The starting design is a helical minibinder of 79 residues, and its target is a thioredoxin domain of rice protein disulfide isomerase-like 1-5. At the outset, the binder cannot be placed on the target with any confidence. All structures and binding changes here are computed, and none has been confirmed by measurement.

Target sequence: LLEGTLPPYFRSEPVPEEKGPIEKVVGRTFDSSVLESPQNVFLEVHAPWCVDCEAISKNVEKLAKHFNDLGQTNLKFARIDASVNEHPKLQINNYPTLLLYPAQDKSNPIKLSKKSNLKDMAKFVKEKLQ

Starting design: GMHFLSKSMQRKIRRAMRLLKEVIEENKGNPNLANQFKKVLKKVEEAIEDEDEAEAIKYYYLMEIVIKQMREKKAAAAQ

Predicted starting complex, target first:
Amino acid sequence: LLEGTLPPYFRSEPVPEEKGPIEKVVGRTFDSSVLESPQNVFLEVHAPWCVDCEAISKNVEKLAKHFNDLGQTNLKFARIDASVNEHPKLQINNYPTLLLYPAQDKSNPIKLSKKSNLKDMAKFVKEKLQ
Amino acid sequence: GMHFLSKSMQRKIRRAMRLLKEVIEENKGNPNLANQFKKVLKKVEEAIEDEDEAEAIKYYYLMEIVIKQMREKKAAAAQ
């Protein structure tokens, strides 16, 4: 297999202009919004065919509101549609997947259980913030 | 039966279900992905049994998304 000098092509949606409590991350912004962010990043990885993703996304929205109401400024909530956005450091093929990227250790994201109730998930996330 | 749906929609759903079953078989080596596609198929079957037009149409479009993306991925890999 010939190793070329061209960068690999990775699918990405256009960079969004929308601002909300949960940031939409695309392939082109994954580095800056997640890996290079000074904040802890809670990332929801989803796909349009994911039957369970609607319910999980609603719980993630409630979680984001909870931490925002507490004034937690060192935690960012984000979501990425993995069916149309690719990144070499995001190799997920099971949706939804919930990942916490610690502010001081972006190379070792923590996979969260989607079966936890909202209160236990909030407690776990708070314990893992850096 | 699908008599609660237009004849055109019935044909589209039958075709999409057949193709999704082929996609599931083609992806049996990736059980996480294949199982997700099986869930979509199950939801369509449940919507048909329940005669729920909105659900049947919703999951028909999800089937079409899977079929399109997997055919594009397969075509790109053949290039």
């Amino acid at each position: 297999l010939l190793e070329g000098t061209l960068p690999p092509y990775f699918r990405s949606e256009p960079v969004p202009e929308e601002k909300g409590p949960i940031e939409k991350v695309v392939g082109r912004t994954f580095d800056s919004s997640v890996l290079e962010s000074p904040q802890n990043v809670f990332l929801e990885v989803h796909a349009p065919w994911c039957v369970d993703c609607e319910a999980i996304s609603k719980n993630v929205e409630k979680l984001a509101k909870h931490f925002n109401d507490l004034g937690q400024t060192n935690l960012k909530f984000a979501r990425i549609d993995a069916s149309v956005n690719e990144h070499p450091k995001l190799q997920i093929n099971n949706y939804p997947t919930l990942l916490l990227y610690p502010a001081q250790d972006k190379s070792n994201p923590i996979k969260l259980s989607k079966k936890s109730n909202l209160k236990d998930m909030a407690k776990f996330v708070k314990e893992k913030l850096q | 039966g699908m008599h609660f749906l237009s004849k055109s929609m019935q044909r589209k759903i039958r075709r999409a279900m057949r193709l999704l079953k082929e996609v599931i078989e083609e992806n049996k080596g990736n059980p996480n992905l294949a199982n997700q596609f099986k869930k979509v198929l199950k939801k369509v079957e449940e919507a048909i049994e329940d005669e729920d037009e909105a659900e049947a149409i919703k999951y028909y479009y999800l089937m079409e998304i899977v079929i399109k993306q997997m055919r594009e991925k397969k075509a790109a890999a053949a290039q």

Each mutant is made from the best design so far and compared with it. All changes are in the binder.

## Mutant 1: positions 33 and 66

Changing Leu33 to Phe and Val66 to Ala leaves predicted binding about as it is. In the mutant, Phe33 on helix 2 rests against the target's Trp49 and Asn93, while Ala66 on helix 3 also meets Trp49. With no reliable starting contacts for comparison, we cannot tell whether the changes cancel or each does little. Neither is kept.

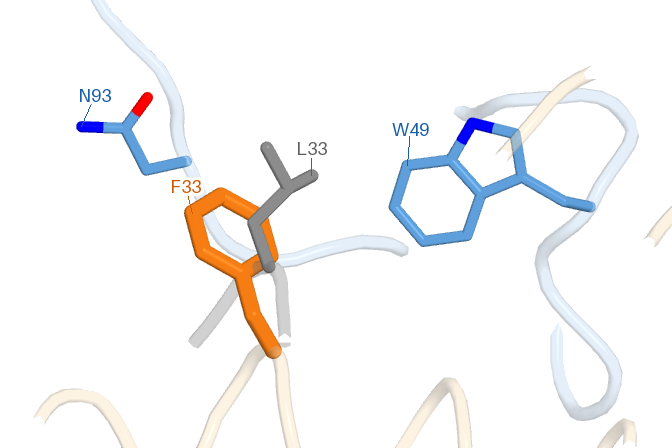
Leu33 to Phe, with the old side chain in gray, the new one in orange and target residues Trp49 and Asn93 in blue. Each close-up shows one of several predicted models, with close polar atoms joined by dashes; the description keeps to bonds found in a majority of the models.

## Mutant 2: position 62

Taken on its own, Leu62 to Met appears to favor binding strongly in the prediction. The binder now takes a definite position, with Met62 on helix 3 lying against Trp49 in a target loop. Methionine is about as large as leucine but unbranched and more flexible, so it may adapt better to the flat indole ring. This mutant becomes the best design so far.

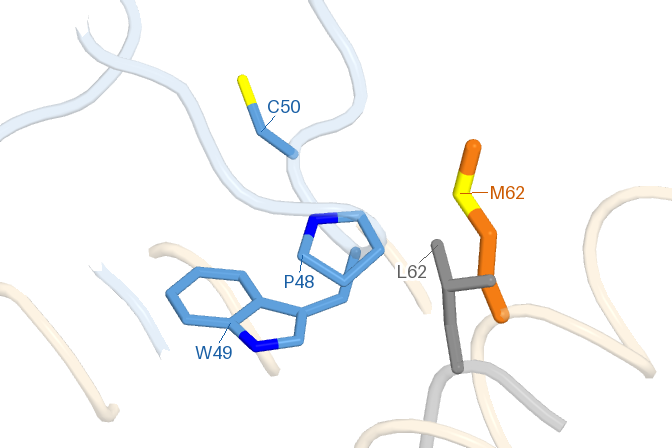
Leu62 to Met, beside target residues Pro48, Trp49 and Cys50.

## Mutant 3: position 69

With Gln69 to Glu, the modelled interaction is undermined. Gln69 on helix 3 forms hydrogen bonds to the target's Trp49 and Ser83. Glutamate loses both, although it still touches Trp49 and gains a salt bridge with the target's Arg11.

On helix 2, the binder's Gln36 trades its packing against Trp49 for a hydrogen bond to it and loses its bond to the backbone of the target's Tyr95. In this setting, the new charge pair seems not to repay the contacts given up. Gln69 stays.

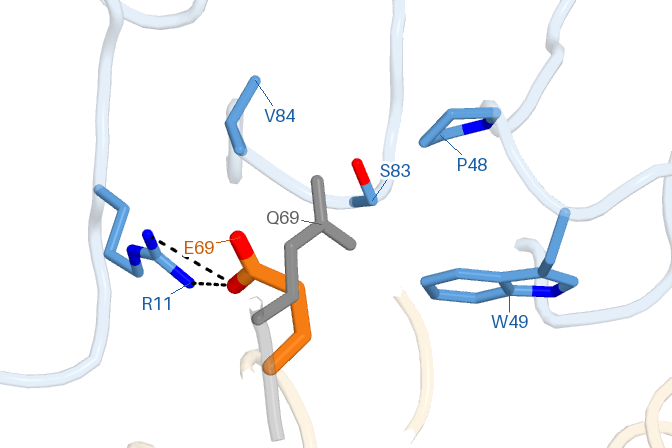
Gln69 to Glu, with target residues including Arg11, Trp49 and Ser83.

## Mutant 4: positions 37, 40 and 65

The binder takes three changes: Phe37 to Asn, Val40 to Pro and Ile65 to Leu. What follows is a large impairment of predicted binding, and the complex loses its defined arrangement. Beforehand, Phe37 lies against the target's Trp49, Val40 grazes its Trp49 and Val51, and Ile65 meets its Pro48. Asparagine removes an aromatic surface, and proline tends to break a helix. Either could be responsible, but the changes are not separated here, and the mutant is discarded.

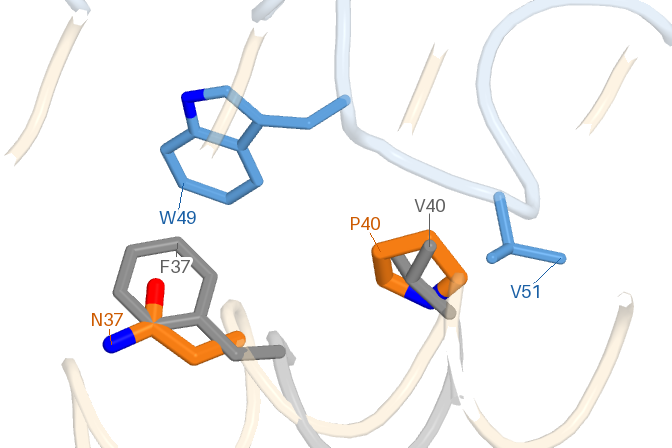
Val40 to Pro and Phe37 to Asn, overlaid on the earlier design's pose with target residues Trp49 and Val51.

## Mutant 5: positions 36, 39 and 43

The mutant combining Gln36 to His, Lys39 to Leu and Lys43 to Asp has far lower predicted affinity than the best design so far. In that design, Gln36 touches the target's Trp49 and bonds to the backbone of its Tyr95. Both lysines lean on the target's Val51, and Lys39 forms a salt bridge with its Asp52.

The mutant has no dependable placement. Removing two positive charges and adding a negative one near an acidic target residue is a plausible cause, as is losing the glutamine. The changes are dropped.

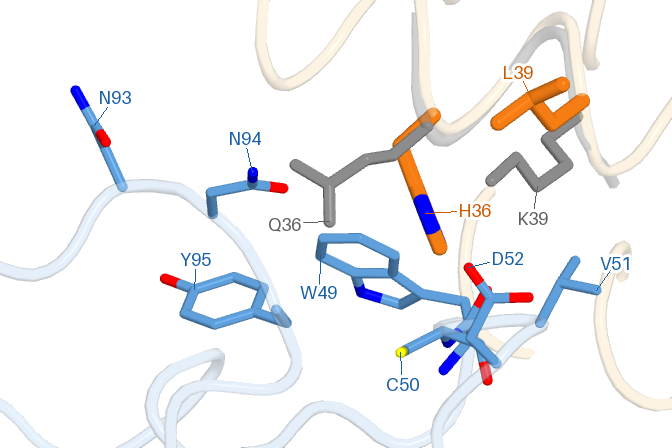
Gln36 to His and Lys39 to Leu, overlaid on the earlier pose with target residues including Trp49, Val51, Asp52 and Tyr95.

## Mutant 6: positions 39, 40 and 58

When we put Lys39 to Met, Val40 to Thr and Lys58 to Phe into the binder, predicted affinity falls steeply, and no clear binding mode remains. Lys39 and Lys58 ordinarily pair with Asp52 and Glu54 on a target helix, which their uncharged replacements cannot do. Threonine also brings a hydroxyl to where Val40 brushes the target's Trp49 and Val51. The lost salt bridges are a likely explanation, though not an isolated one. None of the changes is retained.

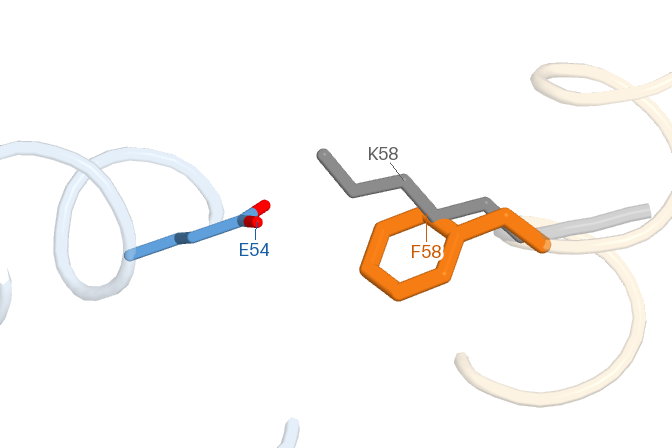
Lys58 to Phe, overlaid on the earlier pose with target residue Glu54.

## Mutant 7: positions 32 and 40

Changing Asn32 to Leu and Val40 to Trp greatly weakens predicted binding and leaves the binder's position uncertain. Before the changes, Asn32 sits against the target's polar Asn93, and Val40 only just reaches its Trp49 and Val51. Leucine offers no polar group to the asparagine, while tryptophan may be too bulky for the space around valine. The best design so far stands.

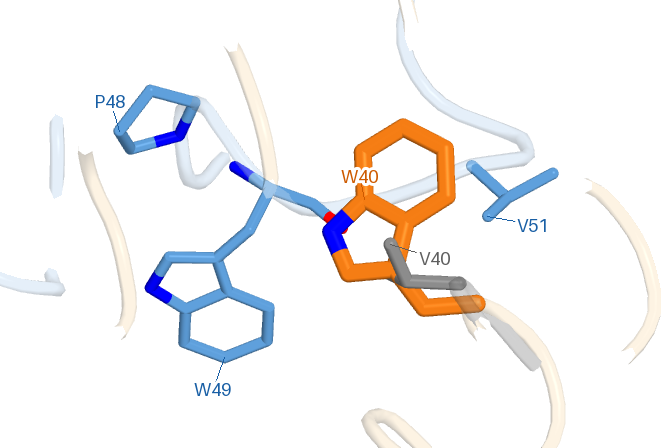
Val40 to Trp, overlaid on the earlier pose with target residues Pro48, Trp49 and Val51.

## Mutant 8: positions 62 and 65

Taken together, Met62 to Ser and Ile65 to Leu appear to favor binding in the model. Serine keeps methionine's contact with the target's Trp49. Leu65 keeps isoleucine's contact with the target's Pro48 and also reaches Trp49, perhaps because its branch lies farther from the backbone.

Elsewhere, the binder's Asn32 and Leu33 gain contacts with the target's Asn94 and Asn93, respectively, and Gln69 now rests against the target's Ser83 instead of hydrogen bonding to it. This suggests a small resettling of the interface, for which neither change can be credited alone. Both are carried forward.

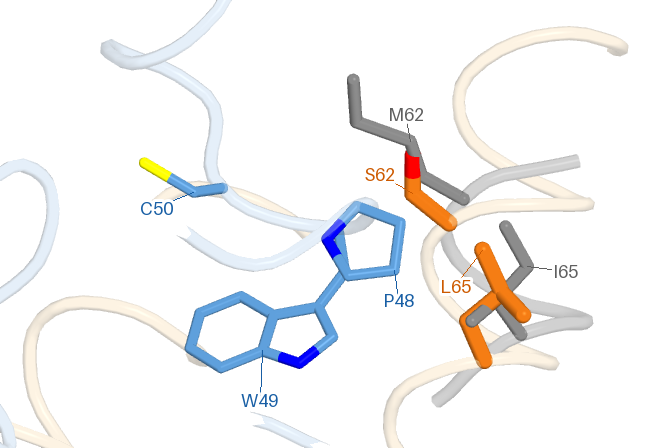
Ile65 to Leu and Met62 to Ser, beside target residues Pro48, Trp49 and Cys50.

## Mutant 9: positions 32 and 36

With Asn32 to Glu and Gln36 to His, the computed interaction is severely undermined. In the best design so far, these two amides hold a target loop. Asn32 hydrogen bonds to its Asn93 and touches Asn94, while Gln36 bonds to its backbone at Asn93 and Tyr95. Glutamate's side chain cannot donate a hydrogen bond, and histidine presents its polar atoms in a different geometry, which may be why the mutant finds no settled position. It is set aside.

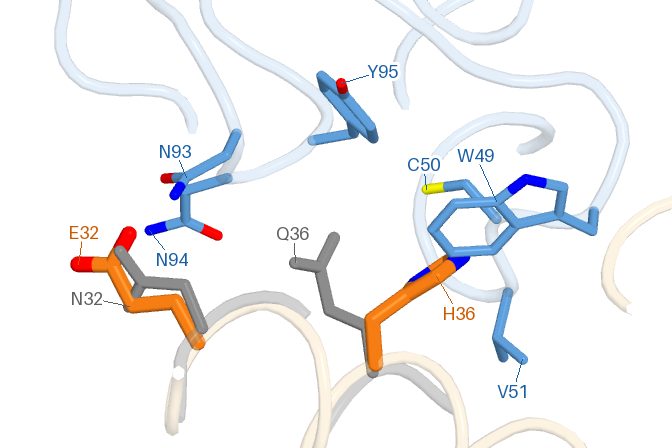
Gln36 to His and Asn32 to Glu, overlaid on the earlier pose with target residues including Trp49, Asn93, Asn94 and Tyr95.

## Mutant 10: positions 47 and 53

The binder is changed by Ala47 to Gly and Glu53 to Pro. The predicted result is a large impairment of binding. Neither position holds a lasting contact with the target, before or after, yet the binder's Leu65 loses touch with the target's Trp49. Glycine and proline both tend to destabilize helices, so they may disturb how helices 2 and 3 present their side chains. Both changes are rejected.

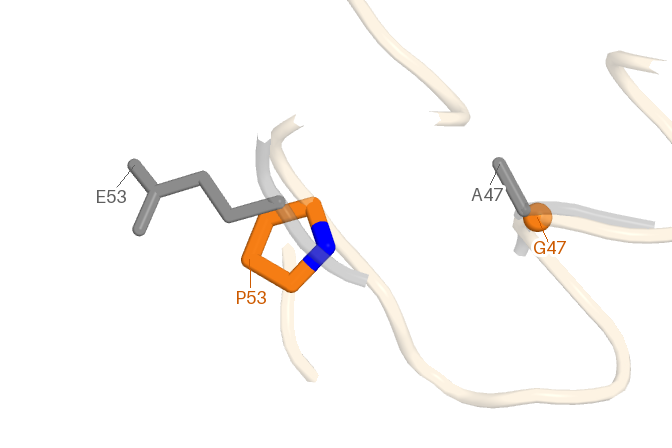
Ala47 to Gly and Glu53 to Pro, with no target residue near enough to be drawn.

## Mutant 11: position 36

The Gln36 to Leu mutant has far lower predicted affinity than the best design so far and cannot be reliably placed. Gln36 fits against the target's Trp49 and Asn94 while bonding to the backbone of Asn93 and Tyr95. Leucine is similar in size, but its side chain makes no hydrogen bonds. This single change isolates the position and suggests that the amide is what matters. Gln36 is retained.

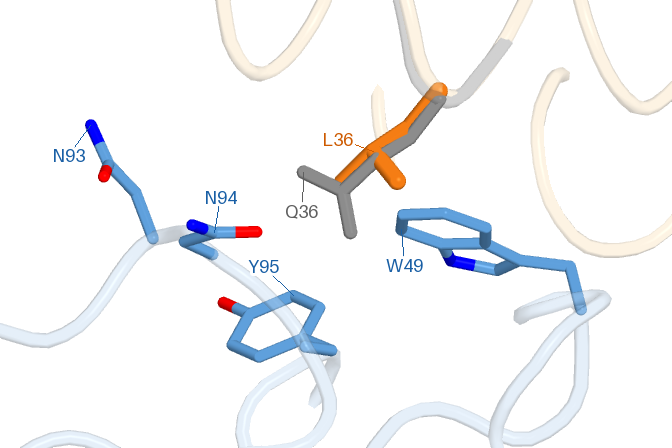
Gln36 to Leu, overlaid on the earlier pose with target residues Trp49, Asn93, Asn94 and Tyr95.

## Mutant 12: valine at position 62

When we put Ser62 to Val into the binder, computed affinity drops sharply. Valine touches the target's Trp49, as serine does, and the differences appear on helix 2. There, Leu33 leaves the target's Asn93. Gln36 gains a hydrogen bond to Trp49 but loses its contact with the target's Asn94 and its bond to the Tyr95 backbone. Valine branches next to the backbone and may nudge the two proteins out of register. Serine stays.

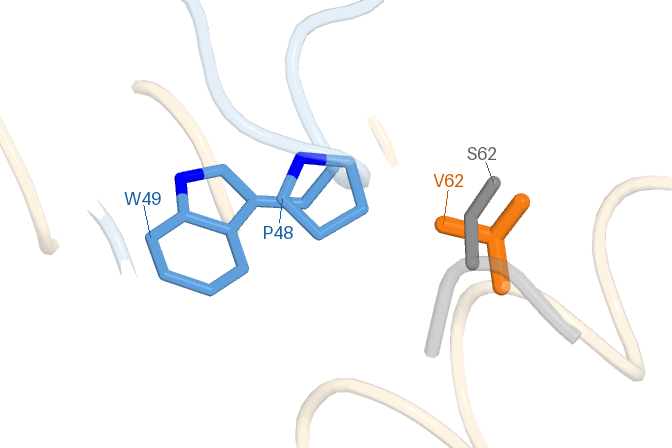
Ser62 to Val, beside target residues Pro48 and Trp49.

## Mutant 13: tryptophan at position 62

Changing Ser62 to Trp weakens predicted binding. The large ring extends beyond serine's partner, the target's Trp49, to Cys50 and Val51. Meanwhile, the binder's Leu33 and Gln36 lose contact with the target's Asn93 and Asn94, respectively, and Gln69 switches from resting against the target's Ser83 to hydrogen bonding with it. Extra contact at one site seems to cost fit at another, although size alone cannot be the rule, since valine fares worse. The change is not kept.

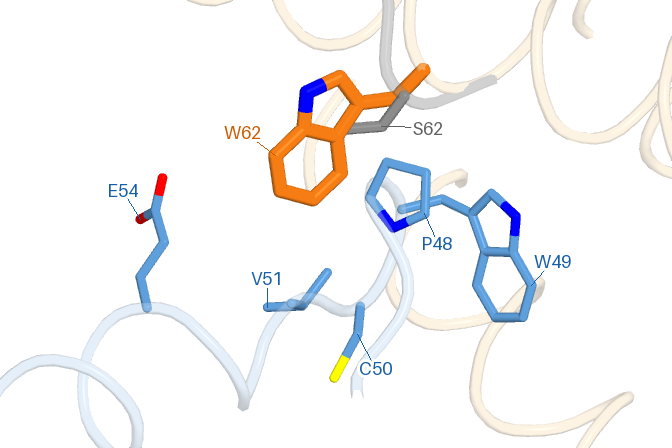
Ser62 to Trp, with target residues Pro48, Trp49, Cys50, Val51 and Glu54.

## Mutant 14: positions 30, 55 and 69

With Asn30 to Thr, Glu55 to Ala and Gln69 to Glu, the modelled interaction is reinforced. Asn30, in a binder loop, hydrogen bonds to the target's Asn93, whereas threonine makes no persistent contact. Position 55 on helix 3 has no regular target partner in either form. Glu69 preserves glutamine's hydrogen bond to the target's Trp49 and its contact with Ser83.

These contacts do not explain the gain. Glu69 is unfavorable in mutant 3, where it loses the bond to Trp49, so its effect may depend on its surroundings, or the other changes may outweigh it. All three enter the best design so far.

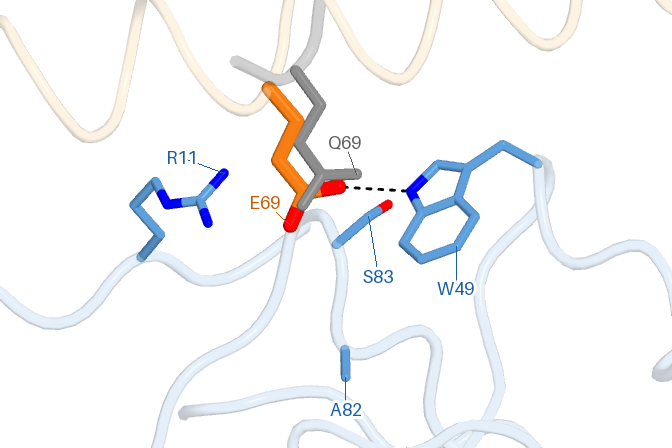
Gln69 to Glu, with target residues Arg11, Trp49, Ala82 and Ser83.

## Mutant 15: aspartate at position 62

On its own, Ser62 to Asp is predicted to disfavor binding strongly, and the binder no longer has a well-defined seat. Serine lies against the target's Trp49. Aspartate would place a negative charge against that largely nonpolar ring, probably at the cost of shedding water without finding a charged partner. The change is discarded.

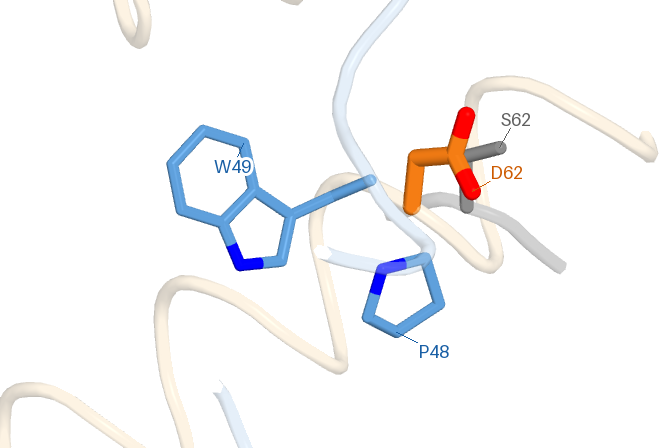
Ser62 to Asp, overlaid on the earlier pose with target residues Pro48 and Trp49.

## Mutant 16: position 58

The binder is changed by Lys58 to Gln, and predicted binding is impaired. Lysine on helix 3 forms a salt bridge with the target's Glu54, which the shorter, neutral glutamine only skims. The charge pair therefore appears to contribute, although the complex keeps its arrangement without it. Lys58 stays.

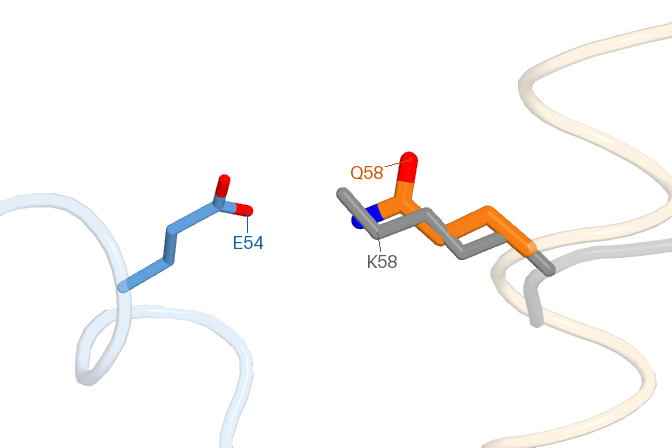
Lys58 to Gln, beside target residue Glu54.

## Mutant 17: positions 36, 39 and 66

For the mutant with Gln36 to Phe, Lys39 to Tyr and Val66 to Met, expected affinity is far lower than for the best design so far, and no trustworthy complex emerges. Phenylalanine cannot make Gln36's hydrogen bonds to the target backbone, tyrosine cannot replace Lys39's salt bridge with the target's Asp52, and methionine lengthens a side chain that already meets the target's Trp49. The loss of Gln36 may be enough, given mutant 11, but the other changes could add to it. None is adopted.

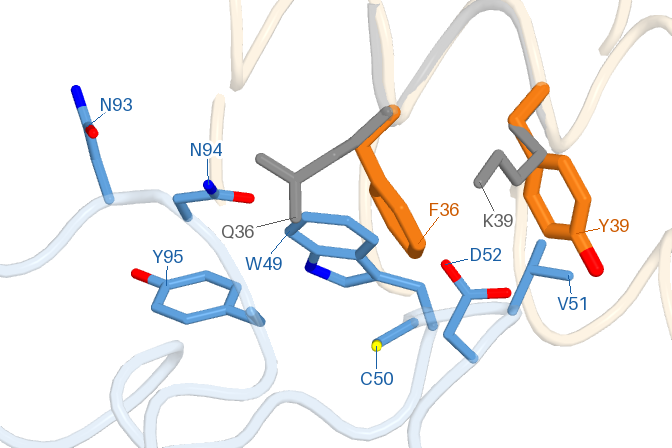
Gln36 to Phe and Lys39 to Tyr, overlaid on the earlier pose with target residues including Trp49, Asp52, Asn93 and Tyr95.

## The final design

The best design overall is mutant 14. It differs from the start by Asn30 to Thr, Glu55 to Ala, Leu62 to Ser, Ile65 to Leu and Gln69 to Glu. Its predicted binding is far better than that of the starting design, and its interface is modelled with confidence.

Final design: GMHFLSKSMQRKIRRAMRLLKEVIEENKGTPNLANQFKKVLKKVEEAIEDEDEAAAIKYYYSMELVIKEMREKKAAAAQ

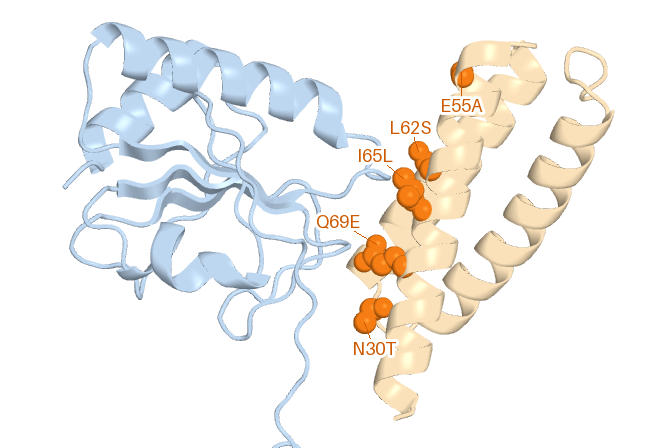
The whole final complex, with the target in pale blue, the binder in pale orange and the side chains that differ from the start as orange spheres.

The predictions favor a binder that surrounds the target's Trp49 with two helices. The binder's Leu33, Phe37, Leu65 and Val66 supply nonpolar surface, with Leu65 also covering the target's Pro48, and position 69 supplies a hydrogen bond to the indole. Position 62 seems to suit a neutral, unbranched side chain: methionine does better than leucine, and serine, alongside Leu65, does better than valine, tryptophan or aspartate.

Around this center, the favored contacts are polar. The binder's Gln36 holds the target backbone at Asn93 and Tyr95, supported by Asn32. Its Lys39 and Lys58 pair with the target's Asp52 and Glu54, while Lys39 and Lys43 cover the target's Val51. The binder's Glu72 pairs with the target's Arg11, though Lys73 brings a like charge close by, and neither binder position is tested.

The predictions argue against replacing Gln36, removing the lysines that face the acidic target helix, or adding proline and glycine to the supporting helices, although only Gln36 and Lys58 among these are tested singly. They favor a close fit around the target's Trp49 that leaves the binder's hydrogen bonds to the loop from Asn93 to Tyr95 intact.